# Mutating an antibody Fv against glutaredoxin

The Fv covers a largely acidic face of glutaredoxin, made up of a helix, the neighbouring strand and the loops at either end of that strand. A small hydrophobic patch lies between helix and strand. Every structure and binding effect here comes from a computational prediction, not from a measurement.

Target: MNTIVLYTNGGQESDRCRDLLISLNGEFLEYQLDEDFNDRQFRSEFGERAEYPQVAVGYEHIGGLKETLHYLKEEGLI

Starting Fv: VH: QVQLQQSGPRLVRPSQTLSLTCAISGDSSSISSATWSWIRQSPSRGLEWLGRTRYRYLWRNDYAVSVKSRITVNPDTSRNQFTLQLNSVTPEDTALYYCARKKPGLSSAALDYWGQGTLVTVSS VL: QSALTQPASVSGSPGQSITISCTGTSSDVRNLSYVTWYQQHPDKAPKVLLYYVIRRGSGVSSRFSGSKSGNTASLTISGLQAEDQADYHCSSLTSSRLVVFGGGTKLTVL

Numbering is sequential along each chain. Binder residues carry a VH or VL label, and unlabelled residues belong to the target.

At the start, CDR-H2 arginines pair with Glu35 and Asp36, CDR-H3 lies along the strand, and VL spans the helix and the Ile22/Phe28 patch. Each step is made on the current lead, initially this design, and compared with it.

## Step 1: VH Tyr57Leu

In the modelled complex, VH Tyr57Leu is a roughly affinity-neutral change. The CDR-H2 tyrosine hydrogen-bonds to Gln41, which leucine only grazes, so that bond seems to add little. The mutation is not kept.

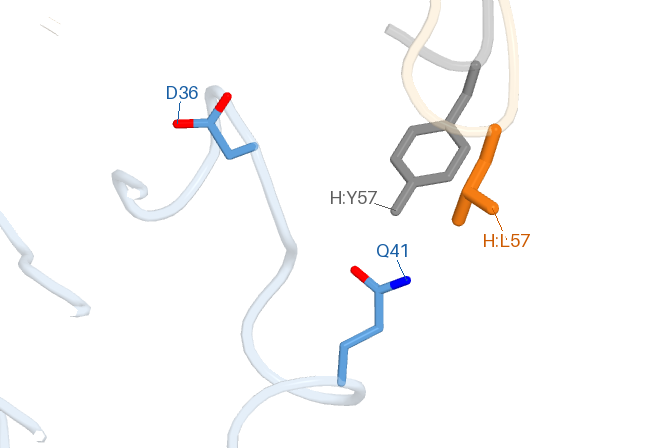
VH Tyr57Leu near Asp36 and Gln41, with the old side chain gray, the new one orange and target residues blue. These views use one predicted model apiece and draw its polar contacts as dashes; the text counts only contacts that most of the models share.

## Step 2: VH Arg54Tyr/VH Tyr57Leu/VL Arg97Tyr

In silico, this variant's affinity falls far below the current lead's. It removes the VH Arg54 salt bridge to Glu35, the Gln41 hydrogen bond and a CDR-L3 arginine that brushes Gln32. No reliable pose emerges. Since VH Tyr57Leu is tolerated alone, suspicion falls on the arginine replacements.

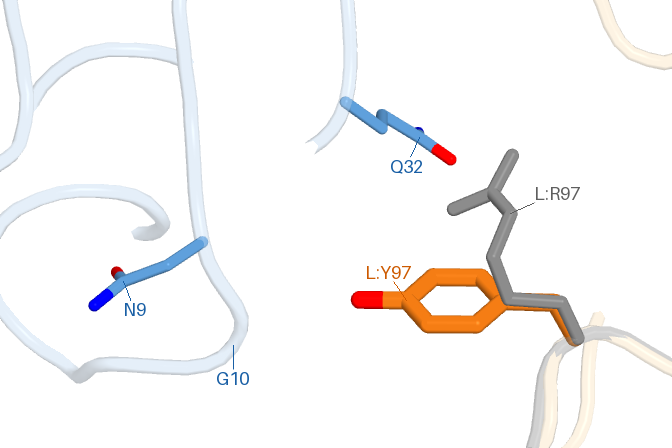
VL Arg97Tyr, overlaid on the earlier pose, near Asn9, Gly10 and Gln32.

## Step 3: VH Ser107Arg/VL Tyr34Thr

The bottom line on this pair is much poorer predicted binding. In the current lead, VH Ser107 hydrogen-bonds to the Phe28 backbone, and VL Tyr34 in CDR-L1 bonds to Arg18, Glu30 and Gln32. Threonine is probably too short for that network and arginine may crowd the strand, but the variant's placement is too uncertain to tell.

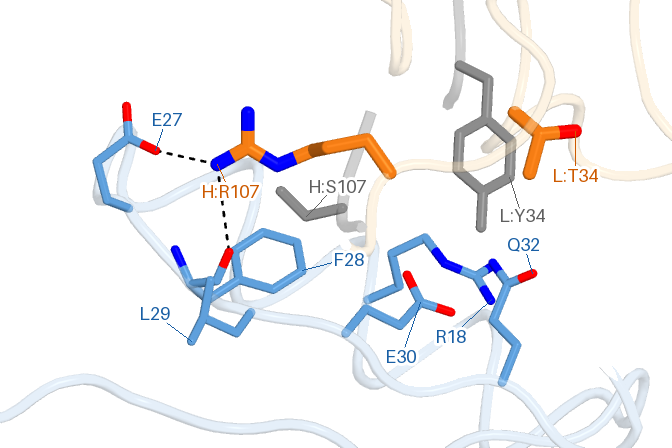
VH Ser107Arg/VL Tyr34Thr with Arg18, Phe28, Glu30 and Gln32.

## Step 4: VH Arg54Ile/VH Gly105Arg/VL Arg55Gly

What these mutations do to predicted binding is weaken it severely. VL Arg55 in CDR-L2 bonds to the backbone around the helix end, rests on Ile22 and Phe28, and pairs with Glu27. Glycine has no side chain for any of this. The VH Arg54 salt bridge also goes, and VH position 105 gains bulk beside the strand. Without a trustworthy pose, the cause stays open.

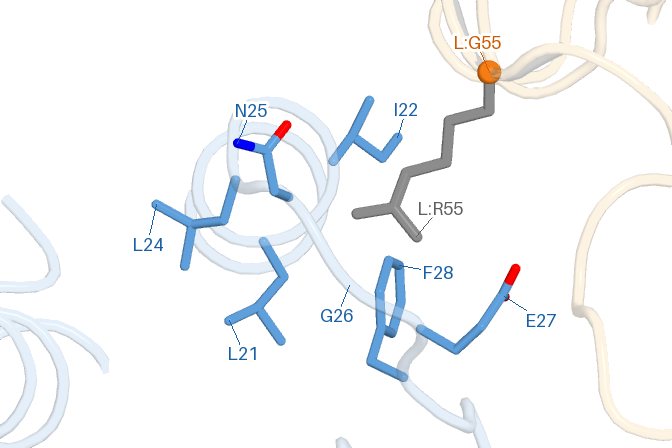
VL Arg55Gly, overlaid on the earlier pose, near Ile22, Gly26, Glu27 and Phe28.

## Step 5: VH Leu106Asn

Binding after VH Leu106Asn is predicted to improve, and this becomes the current lead. The CDR-H3 leucine lies against Tyr31, whereas asparagine holds no lasting contact. Elsewhere, VH Ser107 gains a hydrogen bond to Gln32 and VL Arg30 a salt bridge to Asp15. The benefit may therefore be indirect, through how the loop settles.

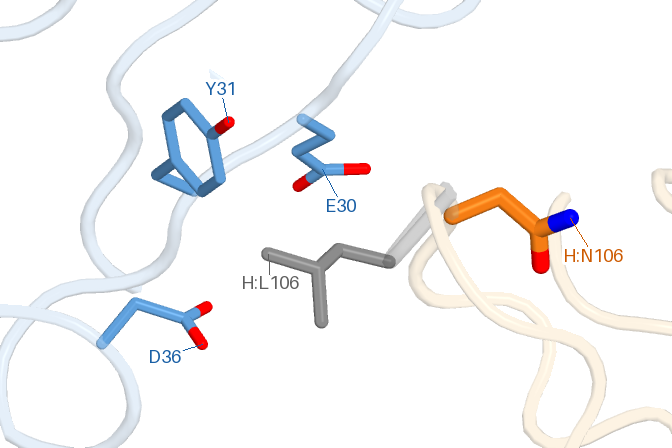
VH Leu106Asn with Glu30, Tyr31 and Asp36.

## Step 6: VH Leu58Glu/VH Pro104Gln/VL Arg55Lys

With these mutations in, computed affinity improves, and all three carry forward. Lysine keeps the backbone bonds to Ile22, Leu24 and Gly26, as suits a cation at a helix end, but gives up Leu21, Glu27 and Phe28. The VL Arg30 salt bridge disappears, and neither VH position steadily contacts the target before or after. The contacts do not explain the gain.

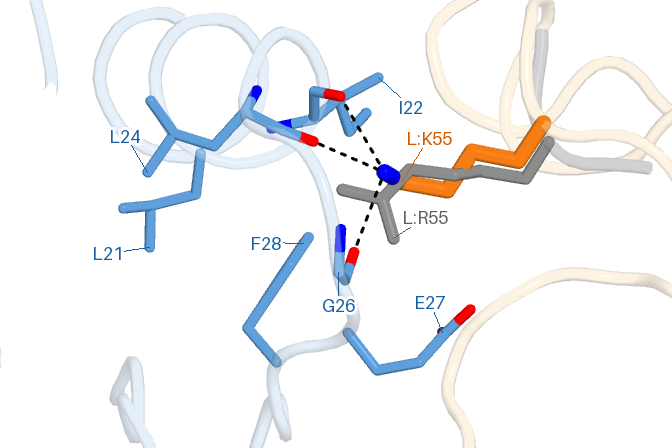
VL Arg55Lys with Leu21, Ile22, Leu24, Gly26, Glu27 and Phe28.

## Step 7: VH Arg60Gln

For the complex, VH Arg60Gln is predicted to be a strongly affinity-reducing change. This CDR-H2 arginine only skims Asp34 and Glu35, and glutamine makes no stable contact. VH Arg56 loses its salt bridge to Glu35, although VL Tyr51 gains contact with Glu27 and VL Arg97 with Gln32. Positive charge near the acidic loop may matter even without direct pairing.

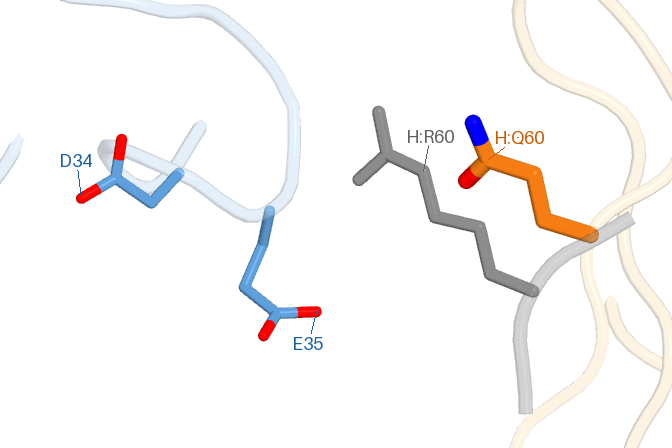
VH Arg60Gln beside Asp34 and Glu35.

## Step 8: VH Arg54Lys/VL Tyr52Glu

In silico, this pair's affinity drops steeply from the current lead's. VL Tyr52 in CDR-L2 covers Ile22 and Phe28 and hydrogen-bonds to Glu30. No dependable pose results, but glutamate would plausibly lose that packing and repel Glu30. Lysine keeps the charge of VH Arg54, though perhaps not its geometry against Glu35.

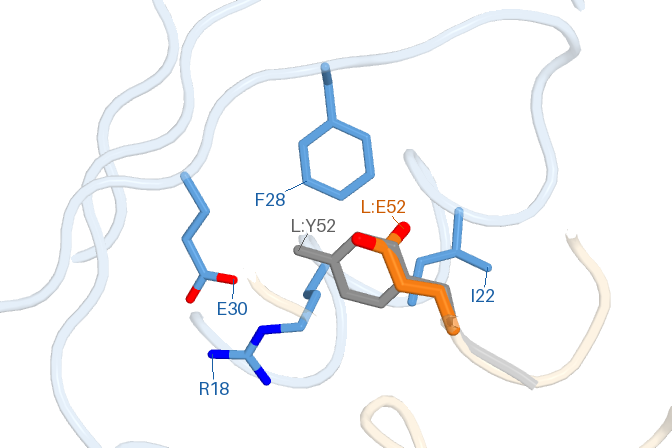
VL Tyr52Glu, overlaid on the earlier pose, with Arg18, Ile22, Phe28 and Glu30.

## Step 9: VH Ser108Pro/VH Ala110Leu

The upshot of this pair is better predicted binding, making it the current lead. Neither CDR-H3 position has a steady contact beforehand, and afterwards only the proline brushes Gln32. VL Lys55 gains packing against Phe28, while VH Ser107 loses its contacts with Glu30. The loop may be better preorganized, but neither mutation is tested alone.

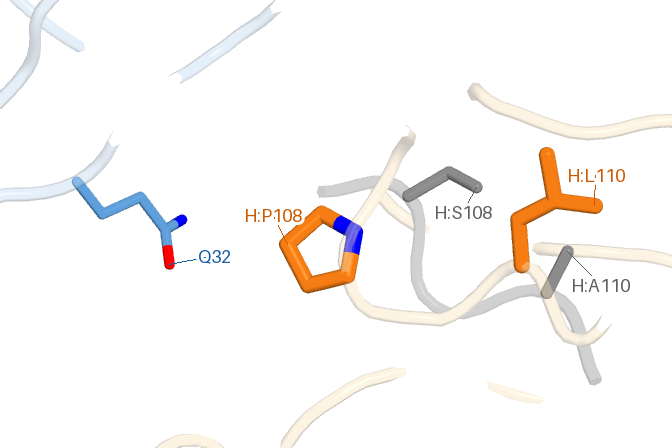
VH Ser108Pro/VH Ala110Leu with Gln32.

## Step 10: VH Arg54His/VH Gly105Lys/VL Tyr34Gln

The expected effect of this set is to weaken binding greatly. Histidine loses the Glu35 salt bridge, as does VH Arg56, though VH Arg52 picks one up. Lysine contacts Tyr31 in place of glycine's backbone bond to Glu30. Glutamine still reaches Arg18 and Gln32 but drops Glu30, and VL Ser33 releases Asp19. The new contacts apparently cannot offset such widespread losses.

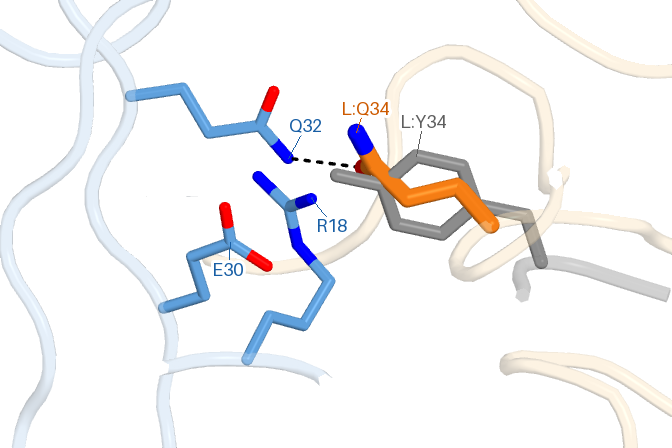
VL Tyr34Gln with Arg18, Glu30 and Gln32.

## Step 11: VH Gln104Pro/VL Asn31Phe/VL Lys55Arg

Binding after these mutations is predicted to be much reduced. Proline loses glutamine's packing against Tyr31, and phenylalanine loses asparagine's faint contact with Asp15 and Arg18. Arginine keeps lysine's contacts and adds the Leu21 backbone. Partly undoing step 6 or putting a hydrophobic ring in CDR-L1 could be responsible, but the contacts hardly explain so large a drop.

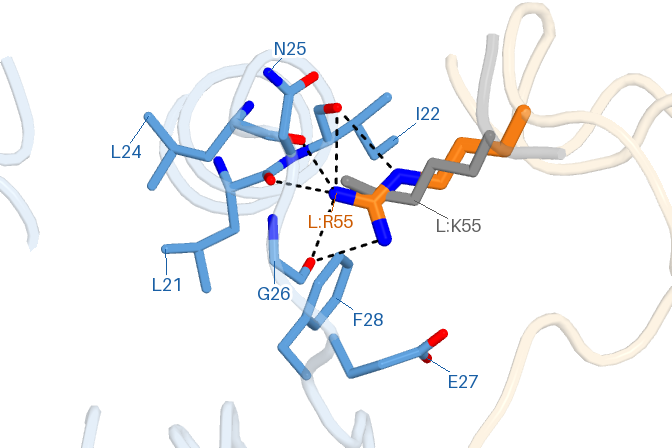
VL Lys55Arg with Leu21, Ile22, Leu24, Gly26 and Phe28.

## Step 12: VH Arg60Lys

With VH Arg60Lys, computed affinity is about maintained, and the current lead stays. Lysine lacks even arginine's glancing contact with Asp34 and Glu35. Set beside glutamine in step 7, this suggests that the position contributes mainly through its charge.

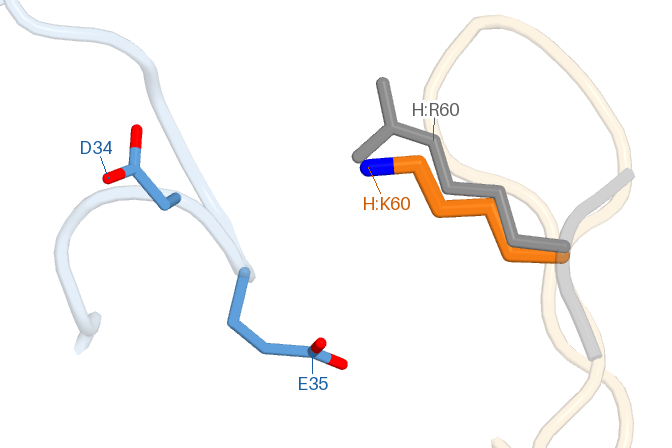
VH Arg60Lys beside Asp34 and Glu35.

## Step 13: VH Gly105Ser/VL Tyr34Asp/VL Tyr52Leu

This combination is modelled as a heavily affinity-reducing change. In the current lead, each of these positions hydrogen-bonds to Glu30, the glycine through its backbone. The variant cannot be placed with confidence. Leucine has no hydroxyl to offer, however, and aspartate would probably repel Glu30.

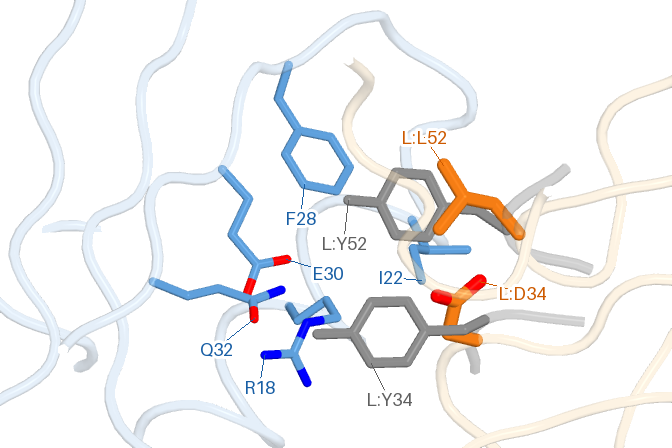
VL Tyr52Leu/VL Tyr34Asp with Arg18, Ile22, Phe28, Glu30 and Gln32.

## Step 14: VL Val99Ile

In silico, VL Val99Ile is on par with the current lead and is not adopted. Neither side chain at this CDR-L3 position steadily engages the target, which fits an extra methylene making little difference.

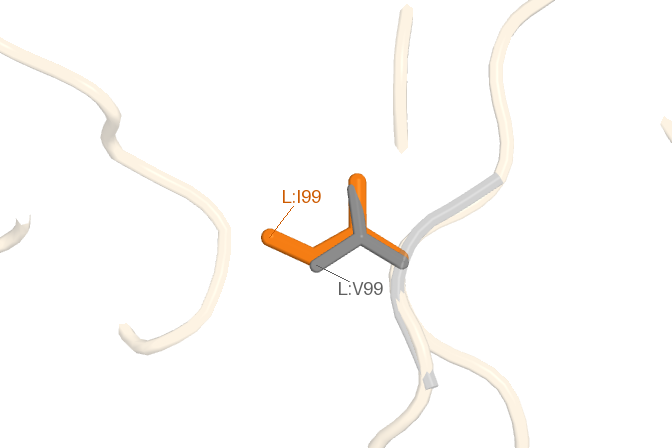
VL Val99Ile, with no target residue near enough to draw.

## Step 15: VH Asn106Thr/VH Pro108Ser/VL Lys55Ile

The net result here is far poorer predicted binding. Threonine grazes Glu30 where asparagine grazed Leu29, and serine turns proline's light touch on Gln32 into a hydrogen bond. Isoleucine loses lysine's backbone bonds and packing, merely skimming Asn25 and Gly26. That looks the likeliest cause, although Glu35 also switches from VH Arg56 to VH Arg52.

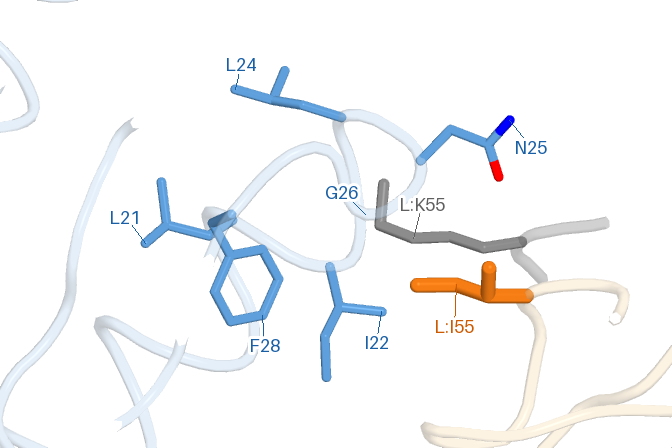
VL Lys55Ile with Ile22, Leu24, Asn25, Gly26 and Phe28.

## Step 16: VH Tyr57Ser

What VH Tyr57Ser does to predicted binding is leave it about as is, so tyrosine stays. Serine gives up both the hydrogen bond and the packing with Gln41. As in step 1, that contact appears dispensable.

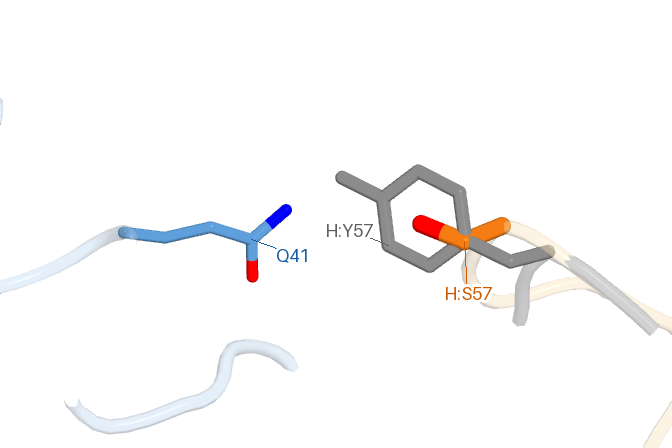
VH Tyr57Ser beside Gln41.

## Step 17: VH Arg56Asn

Binding after VH Arg56Asn is expected to be essentially unchanged, and the mutation is not kept. Arginine's salt bridges to Glu35 and Asp36 give way to packing and a backbone bond with Phe37, while VH Tyr57 leaves Gln41. VH Arg52 and VH Thr35 now engage Glu35, and VH Arg54 bonds to the Asp34 backbone, which probably compensates.

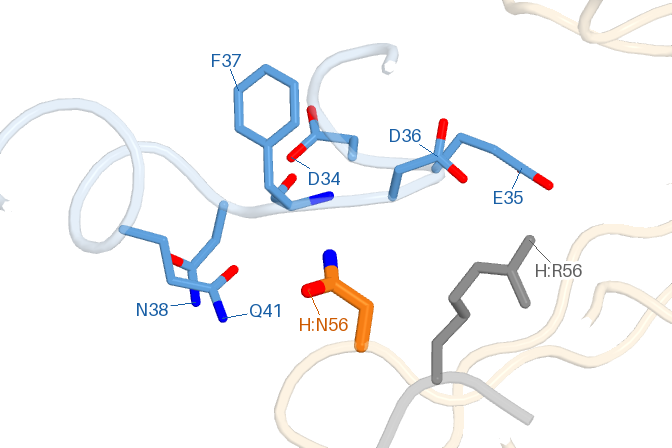
VH Arg56Asn with Asp34, Glu35, Asp36, Phe37 and Gln41.

## Step 18: VH Pro108Thr/VL Tyr34Trp/VL Tyr51Glu

With this set, computed affinity worsens sharply. Tryptophan keeps the Arg18 packing and the Glu30 bond but loses the hydrogen bonds to Arg18 and Gln32. Threonine loses proline's slight contact with Gln32, and VL Lys55 lets go of Ile22 and Leu24. Glutamate replaces a framework tyrosine that brushes Glu27 and makes no steady contact itself, so repulsion may contribute.

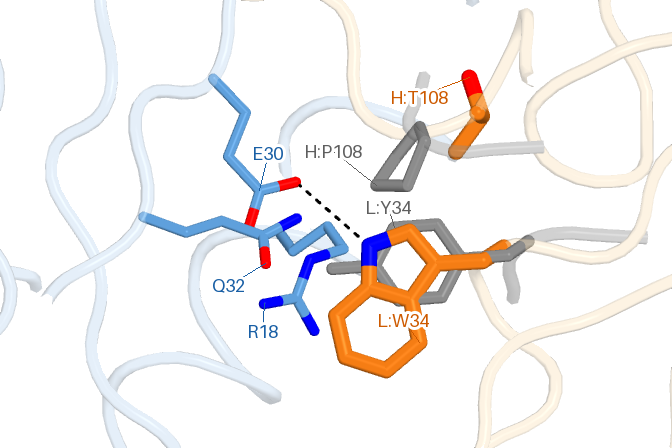
VL Tyr34Trp/VH Pro108Thr with Arg18, Glu30 and Gln32.

## The final design

The best design is the one from step 9, predicted to bind far better than the start. It carries VH Leu58Glu/VH Pro104Gln/VH Leu106Asn/VH Ser108Pro/VH Ala110Leu/VL Arg55Lys.

Final Fv: VH: QVQLQQSGPRLVRPSQTLSLTCAISGDSSSISSATWSWIRQSPSRGLEWLGRTRYRYEWRNDYAVSVKSRITVNPDTSRNQFTLQLNSVTPEDTALYYCARKKQGNSPALLDYWGQGTLVTVSS VL: QSALTQPASVSGSPGQSITISCTGTSSDVRNLSYVTWYQQHPDKAPKVLLYYVIKRGSGVSSRFSGSKSGNTASLTISGLQAEDQADYHCSSLTSSRLVVFGGGTKLTVL

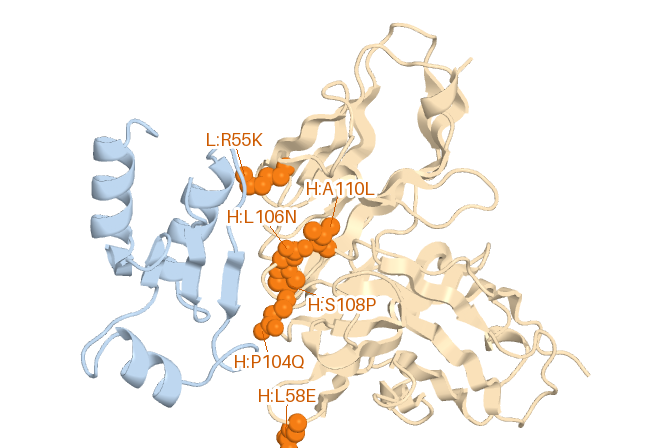
The final complex, with the target pale blue, the binder pale orange and side chains that differ from the start as orange spheres.

## What this target wants

The predictions favor tyrosines at VL 34 and VL 52, whose rings lie against the helix while they hydrogen-bond to Glu30. They also favor a long cation at VL 55 for the backbone at the helix end, glycine at VH 105 against the strand, and arginine at VH 54 for Glu35. These positions change only alongside others, so their individual importance is inferred. VL Ser33, VL Ile54 and VL Arg97 add contacts with Asp19, Ile22 and Gln32, respectively.

Single mutations support a positive charge at VH 60 and asparagine over leucine at VH 106, while VH 56, VH 57 and VL 99 tolerate the replacements tried. In CDR-H3, VH Gln104 against Tyr31, VH Pro108 and VH Leu110 are favored as parts of combinations.

The predictions argue against placing acids near Glu27 or Glu30, removing the charge at VH 60, or replacing the central tyrosines and VL Lys55 with side chains that cannot reproduce their hydrogen bonds.